# Nanobody mutations against a DUF2750 domain-containing protein

The target was a DUF2750 domain-containing protein from the FCB group.

Target sequence: MFKNHIDIRLKHEKFIKKVCETNIVYGLESEDGFATSSSNDLEDEDGEPIGIICFWSEKALANSCVKNNWEEYKPTEINLAEFIENWCIGIDNDGLLIGTNFDQNMFGHEVEGYELILELIDELKKNKKELEFQKFENLADLETQIKEVLE

Starting nanobody, numbered sequentially: DVQLVESGGGSVQAGGSLRLSCAASGRSTSGLTLAWFRQAPGKEREFVVAISRIIGSTSYADSVKGRFTISVDNAKDTVYLQMNSLKPEDTAVYYCAAGVSFTSDEEKFDYWGLGTQVTVSS

Structure prediction before any mutation:
């Protein structure tokens, strides 16, 4: 098994645990929007790589990627409830992917927004933690609705 | 909860310009799509323009392309609509809206302002 695949999964697991502890997700923002990458594995119906919106569990990890094409970006904090309601749902609805804890060489885990929500819910349950949402009553309500969409 | 308040409406002569503002408060609109819709007297509400706050993509209704420009001030959580070369047909109540999908389908927008009147006289 390649070391990069193990590192990518471990970084993703760290993303899940850390954001559920801190309630903070970091993105990279510029005047034109948030930092994007392209999927290595998935293509849309036109044969173009699917877009990935990248997020980090720690500011230092996000900063390590502020170079080359991303040198004009800056770390921006996103609250975890907002990340779930606005970002994960919106990115999935728009046919994009989420990249978690990409390193400075742009290796990281790619995940669908709705799938990431279920992973976050599972971790929050382990921590016996709730979040306040505007569109959902609680985590259980969110989980039910996401699972219905994924059926 | 996201609350949207429009301003900048008014009366202008045909060929004139107006700039509408939509200030968001409460929860941030970061990661949402922001849009303008309008409704003329006796007509159904129609899509004008949308902008994704994720990737910056924009989509304009054909009737306003080249005349209207949407923009966002991220620090103020405010979206603007610059309306140039206004025509009497642009007379309507203009509504600011926000939702999670980048679309022109008004049913996909969860948050709405109360609207601001724009009147264009010939």
């Amino acid at each position: 098994m390649f070391k990069n695949h193990i590192d990518i999964r471990l970084k993703h697991e760290k993303f899940i645990k850390k954001v559920c502890e801190t309630n903070i997700v970091y993105g990279l923002e510029s005047e034109d929007g948030f930092a994007t990458s392209s999927s290595n594995d998935l293509e849309d119906e036109d044969g173009e790589p699917i877009g990935i919106i990248c997020f980090w569990s720690e500011k230092a990890l996000a900063n390590s990627c502020v170079k080359n094409n991303w040198e004009e970006y800056k770390p921006t904090e996103i609250n975890l409830a907002e990340f779930i309601e606005n970002w994960c749902i919106g990115i999935d609805n728009d046919g994009l992917l989420i990249g978690t804890n990409f390193d400075q060489n742009m290796f990281g885990h790619e995940v669908e927004g709705y799938e990431l929500i279920l992973e976050l819910i599972d971790e929050l349950k382990k921590n016996k933690k709730e979040l306040e949402f505007q569109k959902f009553e609680n985590l259980a309500d969110l989980e039910t609705q996401i699972k219905e969409v994924l059926e | 909860d996201v609350q949207l308040v429009e301003s900048g409406g008014g009366s202008v002569q045909a060929g004139g310009s107006l700039r509408l503002s939509c200030a968001a408060s409460g929860r941030s609109t970061s990661g949402l799509t922001l849009a303008w819709f309008r409704q003329a007297p006796g007509k159904e509400r129609e899509f004008v323009v949308a902008i994704s706050r994720i990737i910056g993509s924009t989509s304009y209704a054909d009737s306003v392309k080249g005349r209207f420009t949407i923009s966002v001030d991220n620090a103020k959580d405010t979206v603007y609509l610059q309306m140039n070369s206004l025509k009497p047909e642009d007379t309507a109540v203009y509504y600011c809206a926000a939702g999670v999908s980048f679309t022109s389908d008004e049913e996909k927008f969860d948050y709405w302002g109360l609207g601001t009147q724009v009147t264009v006289s010939s």

None of these nanobodies was made or assayed, so all structures and effects on binding are predictions.

## Serine 30 to glycine, glycine 31 to phenylalanine

In the binder's CDR1 loop, Ser30 made a backbone hydrogen bond to the target's Asn86, while Gly31 grazed Asn86 and Trp87. Mutating both brought a large predicted loss. The candidate could not be placed reliably on the target, perhaps because a phenyl ring did not fit where glycine had been.

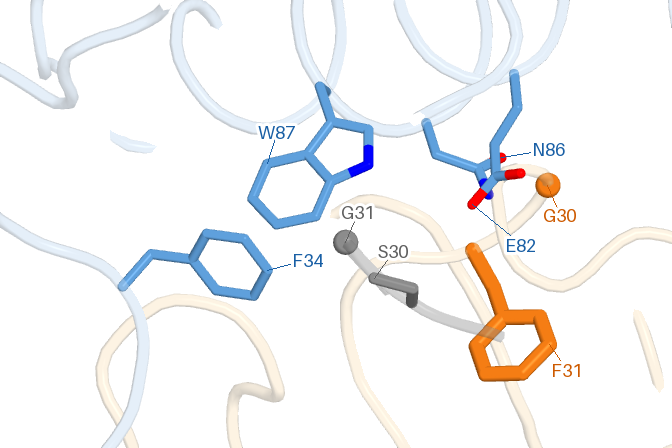
Serine 30 to glycine and glycine 31 to phenylalanine, overlaid on the earlier pose near target Phe34, Glu82, Asn86 and Trp87, with old side chains gray, new ones orange and target residues blue. In every panel, a dashed line is a polar contact in that particular model; the text goes by what most predictions agree on, which may be fewer bonds.

## Leucine 32 to methionine, isoleucine 55 to aspartate

The binder's Leu32, in CDR1, rested against target Asn86, and its Ile55, in CDR2, brushed target Asp32, Thr36 and Ile53. Predicted binding improved, and this candidate became the parent sequence. Met32 still lay against Asn86 and Asp55 touched the target only lightly, but the binder's Ile54 gained packing with target Gly90 and Ile91. Better seating of that hydrophobic side chain may explain the gain, although neither mutation was tried alone.

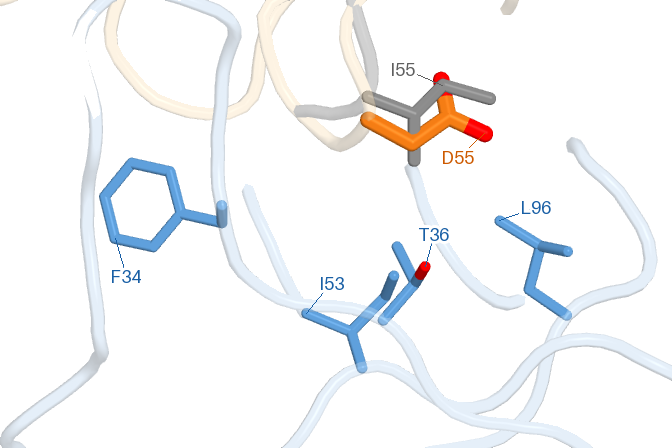
Isoleucine 55 to aspartate, with target Phe34, Thr36, Ile53 and Leu96.

## Serine 30 to arginine, threonine 103 to serine

The binder's Ser30 had offered its backbone to target Asn86, while Thr103 in CDR3 made no lasting contact. The pair gave a predicted gain and was carried forward.

Arg30 kept the backbone bond, packed against target Phe34 and Trp87, hydrogen-bonded to the backbone of Glu77 and formed a salt bridge with Glu82. Arginine suits such a site because its long stem can lie on aromatic rings while its charged tip reaches oxygen atoms. Elsewhere, the binder's Ile54 lost a backbone bond to Phe34, and its Asn74 switched from target Glu29 to the backbone of Glu31. Ser103 stayed off the target, making arginine the likelier contributor.

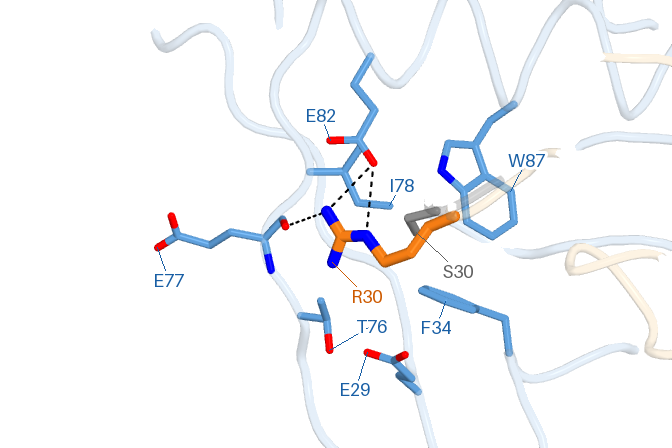
Serine 30 to arginine, with target Phe34, Glu77, Glu82 and Trp87.

## Valine 100 to lysine, phenylalanine 102 to tyrosine

In CDR3, Val100 lay against target Ile89 and bonded through its backbone to Asn93, and Phe102 made a backbone bond to target Asp94. Predicted binding was sharply reduced. Those contacts survived, and Lys100 even added a salt bridge to target Glu85. However, the binder's Asp110 lost its salt bridge to target Lys135, and Arg30 came off Phe34. The added positive charge may have disturbed the pairing around Lys135, though tyrosine could also have contributed.

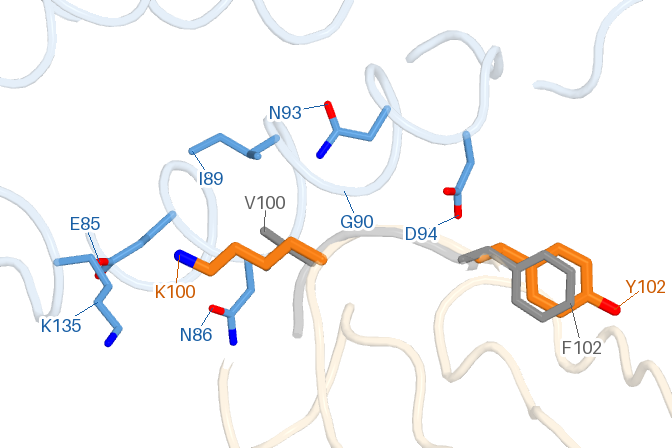
Valine 100 to lysine and phenylalanine 102 to tyrosine, with target Glu85, Ile89, Asn93, Asp94 and Lys135.

## Glycine 31 to asparagine, isoleucine 54 to phenylalanine

The binder's Gly31 skimmed target Asn86, Trp87 and Gly90, while Ile54 nestled among target Ile53, Trp87, Gly90 and Ile91. Enlarging both produced a large predicted loss. No dependable binding pose emerged. Both residues faced the same stretch of target helix, so either could have crowded it.

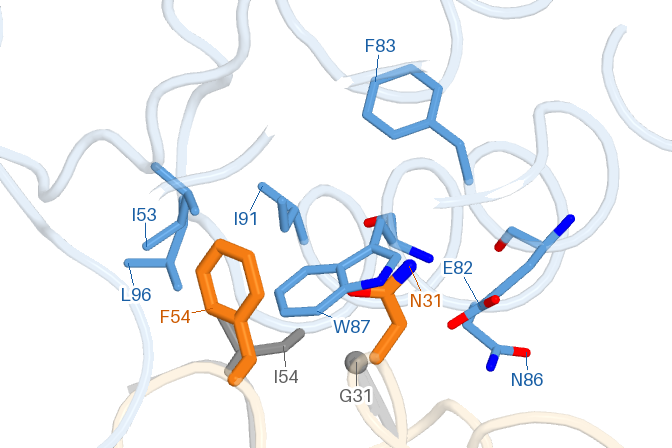
Glycine 31 to asparagine and isoleucine 54 to phenylalanine, overlaid on the parent's pose near target Ile53, Asn86, Trp87 and Ile91.

## Arginine 30 to leucine, phenylalanine 102 to histidine

The binder's Arg30 engaged target Phe34, Trp87, Glu77, Glu82 and Asn86, and Phe102 held target Asp94 by a backbone bond. This candidate's predicted binding was greatly reduced. Leu30 preserved the aromatic packing and the Asn86 bond but could not bond to Glu77 or Glu82, while His102 kept the Asp94 bond. The binder's Ser28 picked up Glu82, but packing at position 30 was apparently not enough without the charged tip.

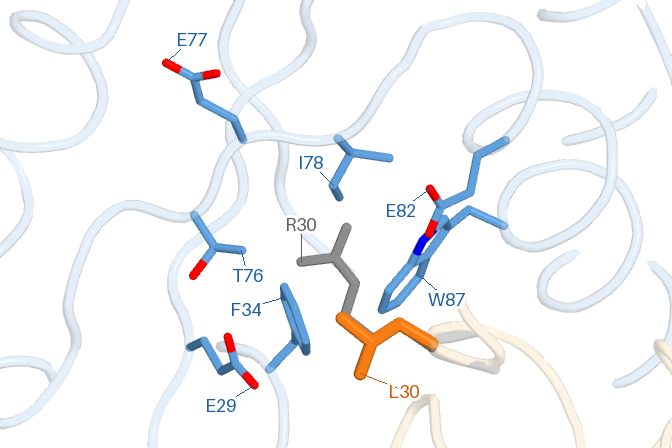
Arginine 30 to leucine, with target Phe34, Glu77, Glu82 and Trp87.

## Arginine 30 to serine, valine 100 to proline

This candidate restored the binder's original serine at the site by target Glu82 and Trp87, and replaced the valine that met target Ile89 and Asn93. A large predicted loss followed. Ser30 retained only the backbone bond to Asn86. Pro100, which has no backbone amide hydrogen to donate, lost the Asn93 bond and merely grazed Ile89. Both mutations plausibly carried a cost.

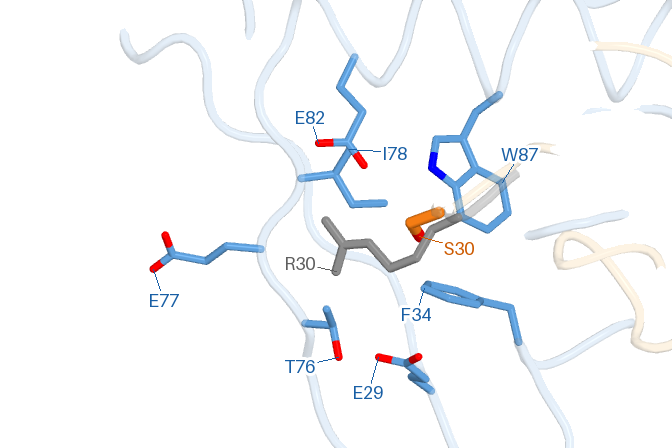
Arginine 30 to serine, with target Phe34, Glu77, Glu82 and Trp87.

## Aspartate 55 to leucine

In the parent sequence, Asp55 made only glancing contact with target Leu96. Leucine alone reduced predicted binding substantially, so aspartate stayed. Leu55 brushed target Asp32, Thr36, Ile53 and Leu96 without packing firmly. The binder's Ile54 regained its backbone bond to Phe34, but Arg30 lost its packing on Phe34 and Trp87 and its bond to Asn86. Position 55 therefore seemed to act indirectly, by influencing how the loops sat.

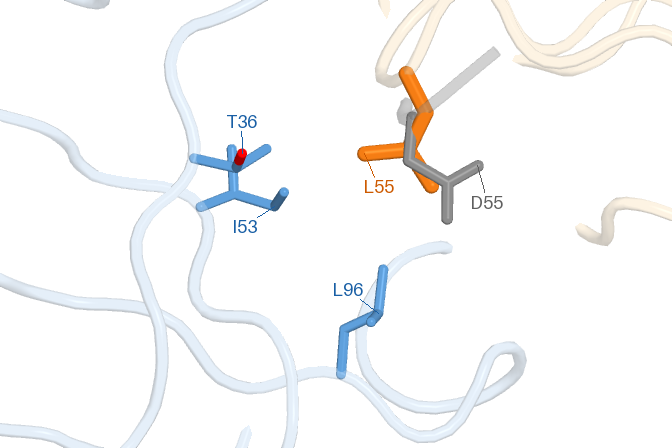
Aspartate 55 to leucine, with target Thr36, Ile53 and Leu96.

## Arginine 30 to tyrosine, glycine 31 to phenylalanine

Aromatic rings replaced both the binder's Arg30, which paired with target Glu82 and lay on Phe34 and Trp87, and its Gly31, which skimmed the helix at Asn86. The predicted loss was large. The candidate had no trustworthy pose, possibly because it gave up the salt bridge while adding bulk in a tight space.

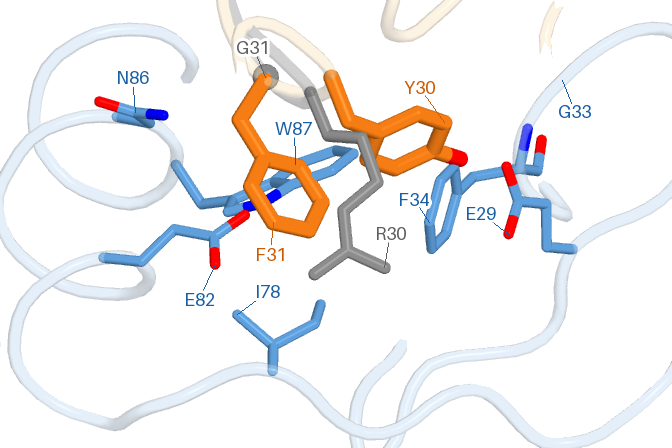
Arginine 30 to tyrosine and glycine 31 to phenylalanine, overlaid on the parent's pose near target Phe34, Glu82, Asn86 and Trp87.

## Glycine 31 to tyrosine

Here only the binder's Gly31, lying close to target Asn86, Trp87 and Gly90, was mutated. Predicted binding was heavily reduced, and no reliable pose was found. Glycine's light contact probably reflected a close approach of the backbone, with no room for a ring.

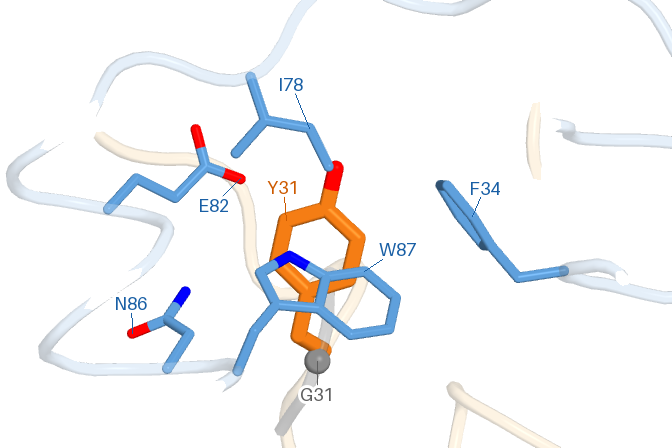
Glycine 31 to tyrosine, overlaid on the parent's pose near target Phe34, Asn86 and Trp87.

## Glycine 31 to phenylalanine

The same binder glycine, facing target Asn86 and Trp87, next received phenylalanine with no accompanying mutation. It too gave a large predicted loss and an uncertain pose. Tyrosine's hydroxyl was thus unlikely to have been the problem, and this mutation could by itself account for the earlier paired losses that included it.

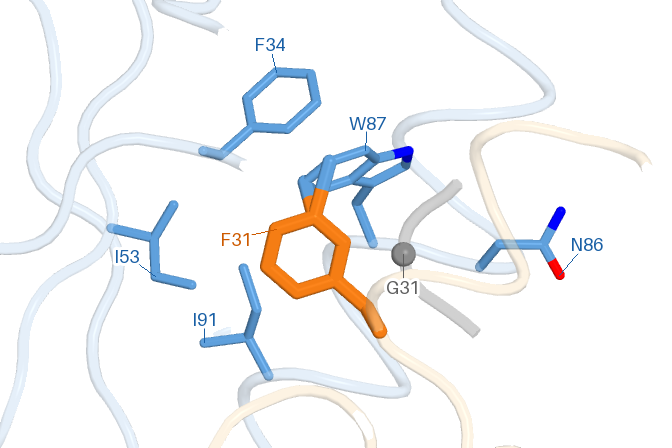
Glycine 31 to phenylalanine, with target Phe34, Ile53, Asn86, Trp87 and Ile91.

## Arginine 53 to lysine, phenylalanine 102 to tyrosine

The binder's Arg53, in CDR2, just reached target Trp87, and Phe102 made its backbone bond to target Asp94. These conservative mutations reduced predicted binding by a wide margin. Lys53 brushed Phe34 and Trp87, Tyr102 kept the Asp94 bond, and the binder's Asn74 lost its bond to target Glu31. Such small contact changes did not explain the size of the loss.

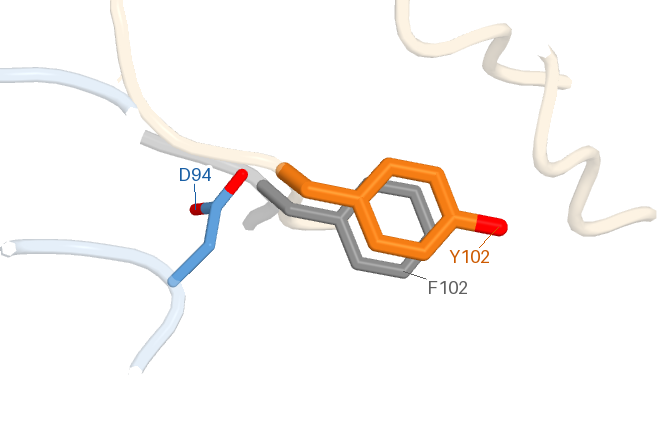
Phenylalanine 102 to tyrosine, with target Asp94.

## Phenylalanine 102 to isoleucine, tyrosine 111 to lysine

Both positions lay in CDR3, where Phe102 bonded to target Asp94 and Tyr111 hydrogen-bonded to target Gln134. The result was a large predicted loss. Ile102 maintained the backbone bond, but Lys111 made no steady contact. The binder's Arg27, Ser28 and Ser101 also lost bonds to target Glu132, Asn86 and Asn93, respectively, suggesting that both CDR1 and CDR3 had loosened.

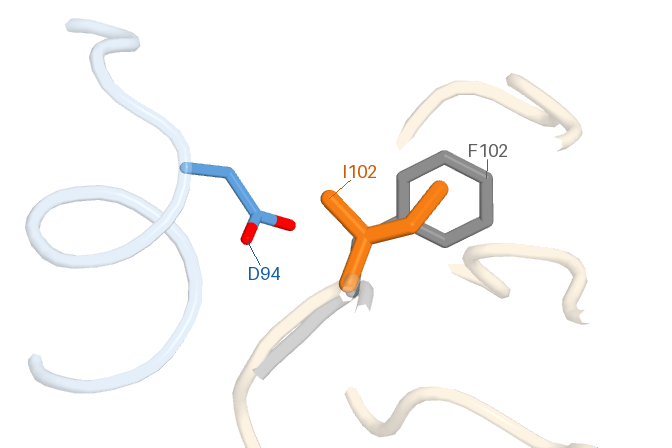
Phenylalanine 102 to isoleucine, with target Asp94.

## Glycine 31 to serine, tyrosine 111 to leucine

This candidate put a small side chain on the binder's Gly31, next to target Asn86 and Trp87, and replaced the tyrosine that bonded to target Gln134. Predicted binding was far below that of the parent sequence, and the pose was unresolved. Even serine may have been too much at position 31, but leucine's inability to make the Gln134 bond was another possible cause.

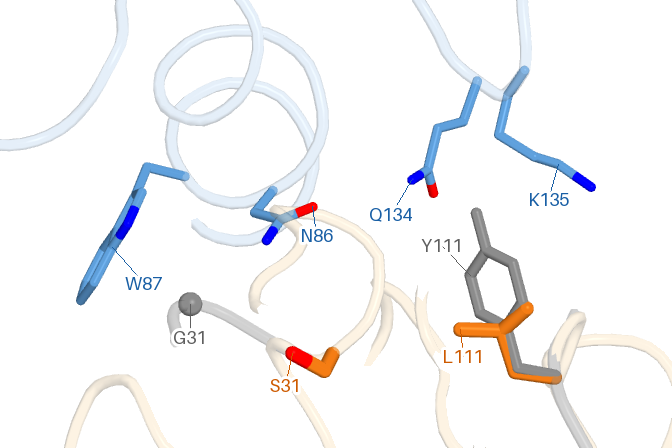
Glycine 31 to serine and tyrosine 111 to leucine, overlaid on the parent's pose near target Asn86, Trp87, Gln134 and Lys135.

## Phenylalanine 102 to histidine

The binder's Phe102, with its backbone bond to target Asp94, was now mutated alone. Predicted binding was essentially unchanged, and the parent sequence was retained. His102 made the same bond, as expected for a contact that did not use the side chain. This pointed to arginine 30 to leucine as the main cause of the loss when those mutations were combined.

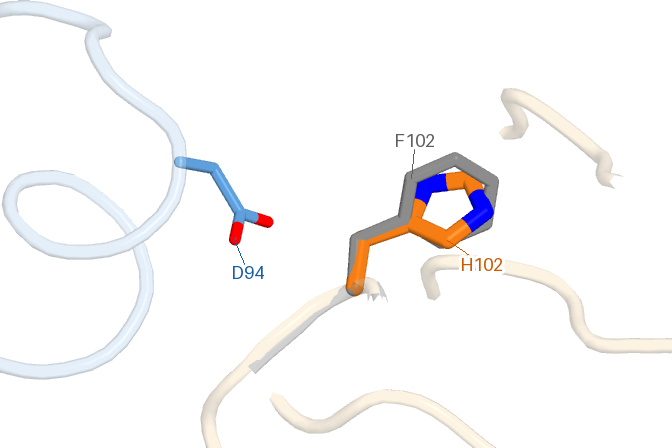
Phenylalanine 102 to histidine, with target Asp94.

## Valine 100 to asparagine

The binder's Val100 packed against target Ile89 and made a backbone bond to Asn93. Asparagine yielded a predicted gain and entered the parent sequence. Asn100 kept both interactions and added a hydrogen bond to target Lys135. Its compact, neutral amide probably suited the site because it could accept a bond from that lysine without bringing another positive charge nearby.

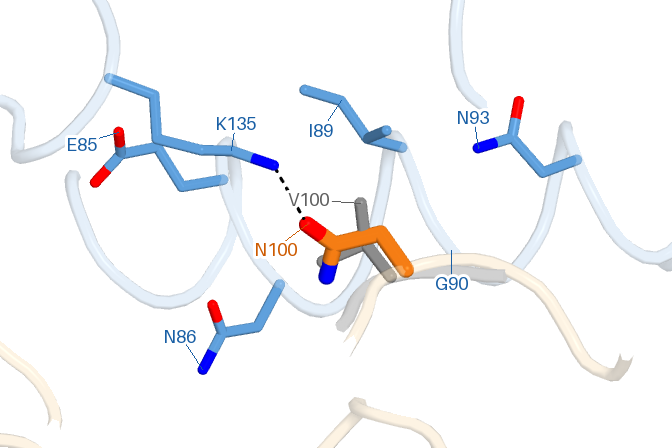
Valine 100 to asparagine, with target Ile89, Asn93 and Lys135.

## Threonine 29 to aspartate, aspartate 55 to threonine

The binder's Thr29 lightly touched target Asn86, and Asp55 grazed target Thr36 and Leu96. Together the mutations caused a large predicted loss. Neither new residue held a steady contact, and the binder's Arg27 lost its salt bridge to target Glu85. Asp29 may have been unfavorable near the acidic helix, or removing Asp55 may again have shifted the loops.

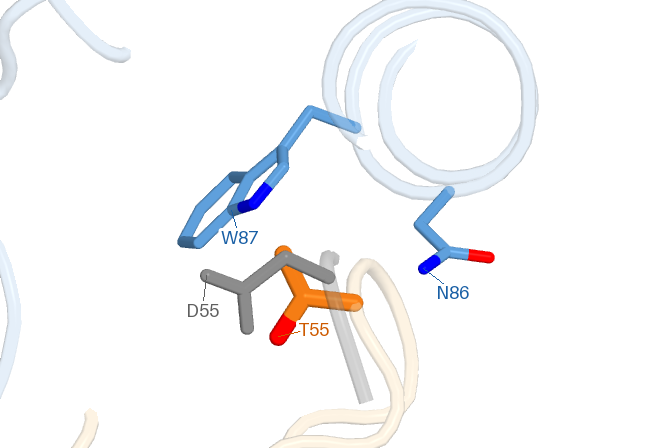
Aspartate 55 to threonine, with the parent overlaid on the new pose near target Asn86 and Trp87.

## Threonine 29 to tyrosine, isoleucine 54 to histidine

The binder's Thr29 sat at the edge of target Asn86, while Ile54 occupied the patch formed by target Ile53, Trp87, Gly90 and Ile91. Predicted binding was strongly reduced. Tyr29 still only brushed Asn86. His54 kept the packing and added a hydrogen bond to target Asp94, but the binder's Asn100 lost its bond to Lys135. A polar ring may have suited this hydrophobic patch poorly, although its effect was not separated from tyrosine's.

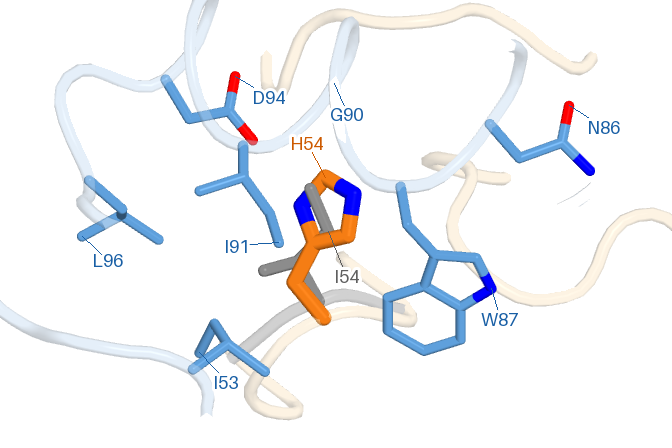
Isoleucine 54 to histidine, with target Ile53, Trp87, Gly90, Ile91 and Asp94.

## The final design and what the predictions favored

The best design carried serine 30 to arginine, leucine 32 to methionine, isoleucine 55 to aspartate, valine 100 to asparagine and threonine 103 to serine. It showed a large predicted gain over the starting nanobody, and its interface was modelled with confidence.

Final sequence: DVQLVESGGGSVQAGGSLRLSCAASGRSTRGMTLAWFRQAPGKEREFVVAISRIDGSTSYADSVKGRFTISVDNAKDTVYLQMNSLKPEDTAVYYCAAGNSFSSDEEKFDYWGLGTQVTVSS

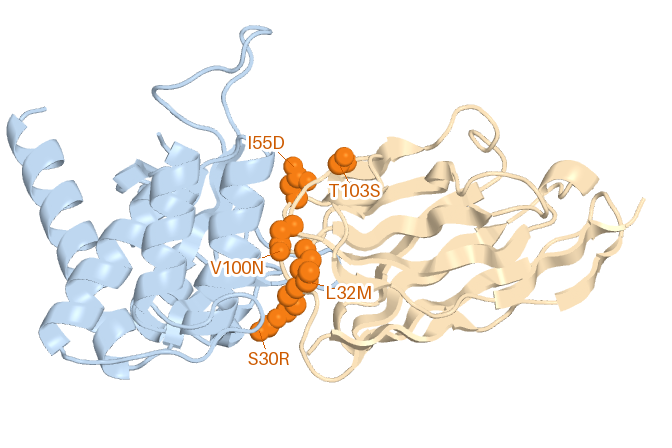
The final complex, with the target pale blue, the binder pale orange and side chains that differ from the start as orange spheres.

The predictions favored a binder seated along the target's helical surface from Glu82 to Asp94. In CDR1, that meant arginine at position 30, combining packing on target Phe34 and Trp87 with polar bonds to Glu77 and Glu82. Arg27 paired with target Glu85, Met32 rested on Asn86, and position 31 was best left as glycine. In CDR2, they favored aliphatic Ile54 against target Ile53, Trp87, Gly90 and Ile91, with aspartate beside it at position 55.

In CDR3, the preferred arrangement had neutral, polar Asn100 and acidic Asp110 engaging target Lys135, and Ser101 bonding to Asn93. Position 102 met target Asp94 through its backbone and accepted phenylalanine or histidine.

The clearest things to avoid were an aromatic side chain at binder position 31 and leucine at 55. Replacing Arg30, Ile54 or Tyr111, or placing lysine or proline at 100, was also disfavored, though only in paired mutations. Overall, the predictions favored new contacts that left the existing interface largely intact.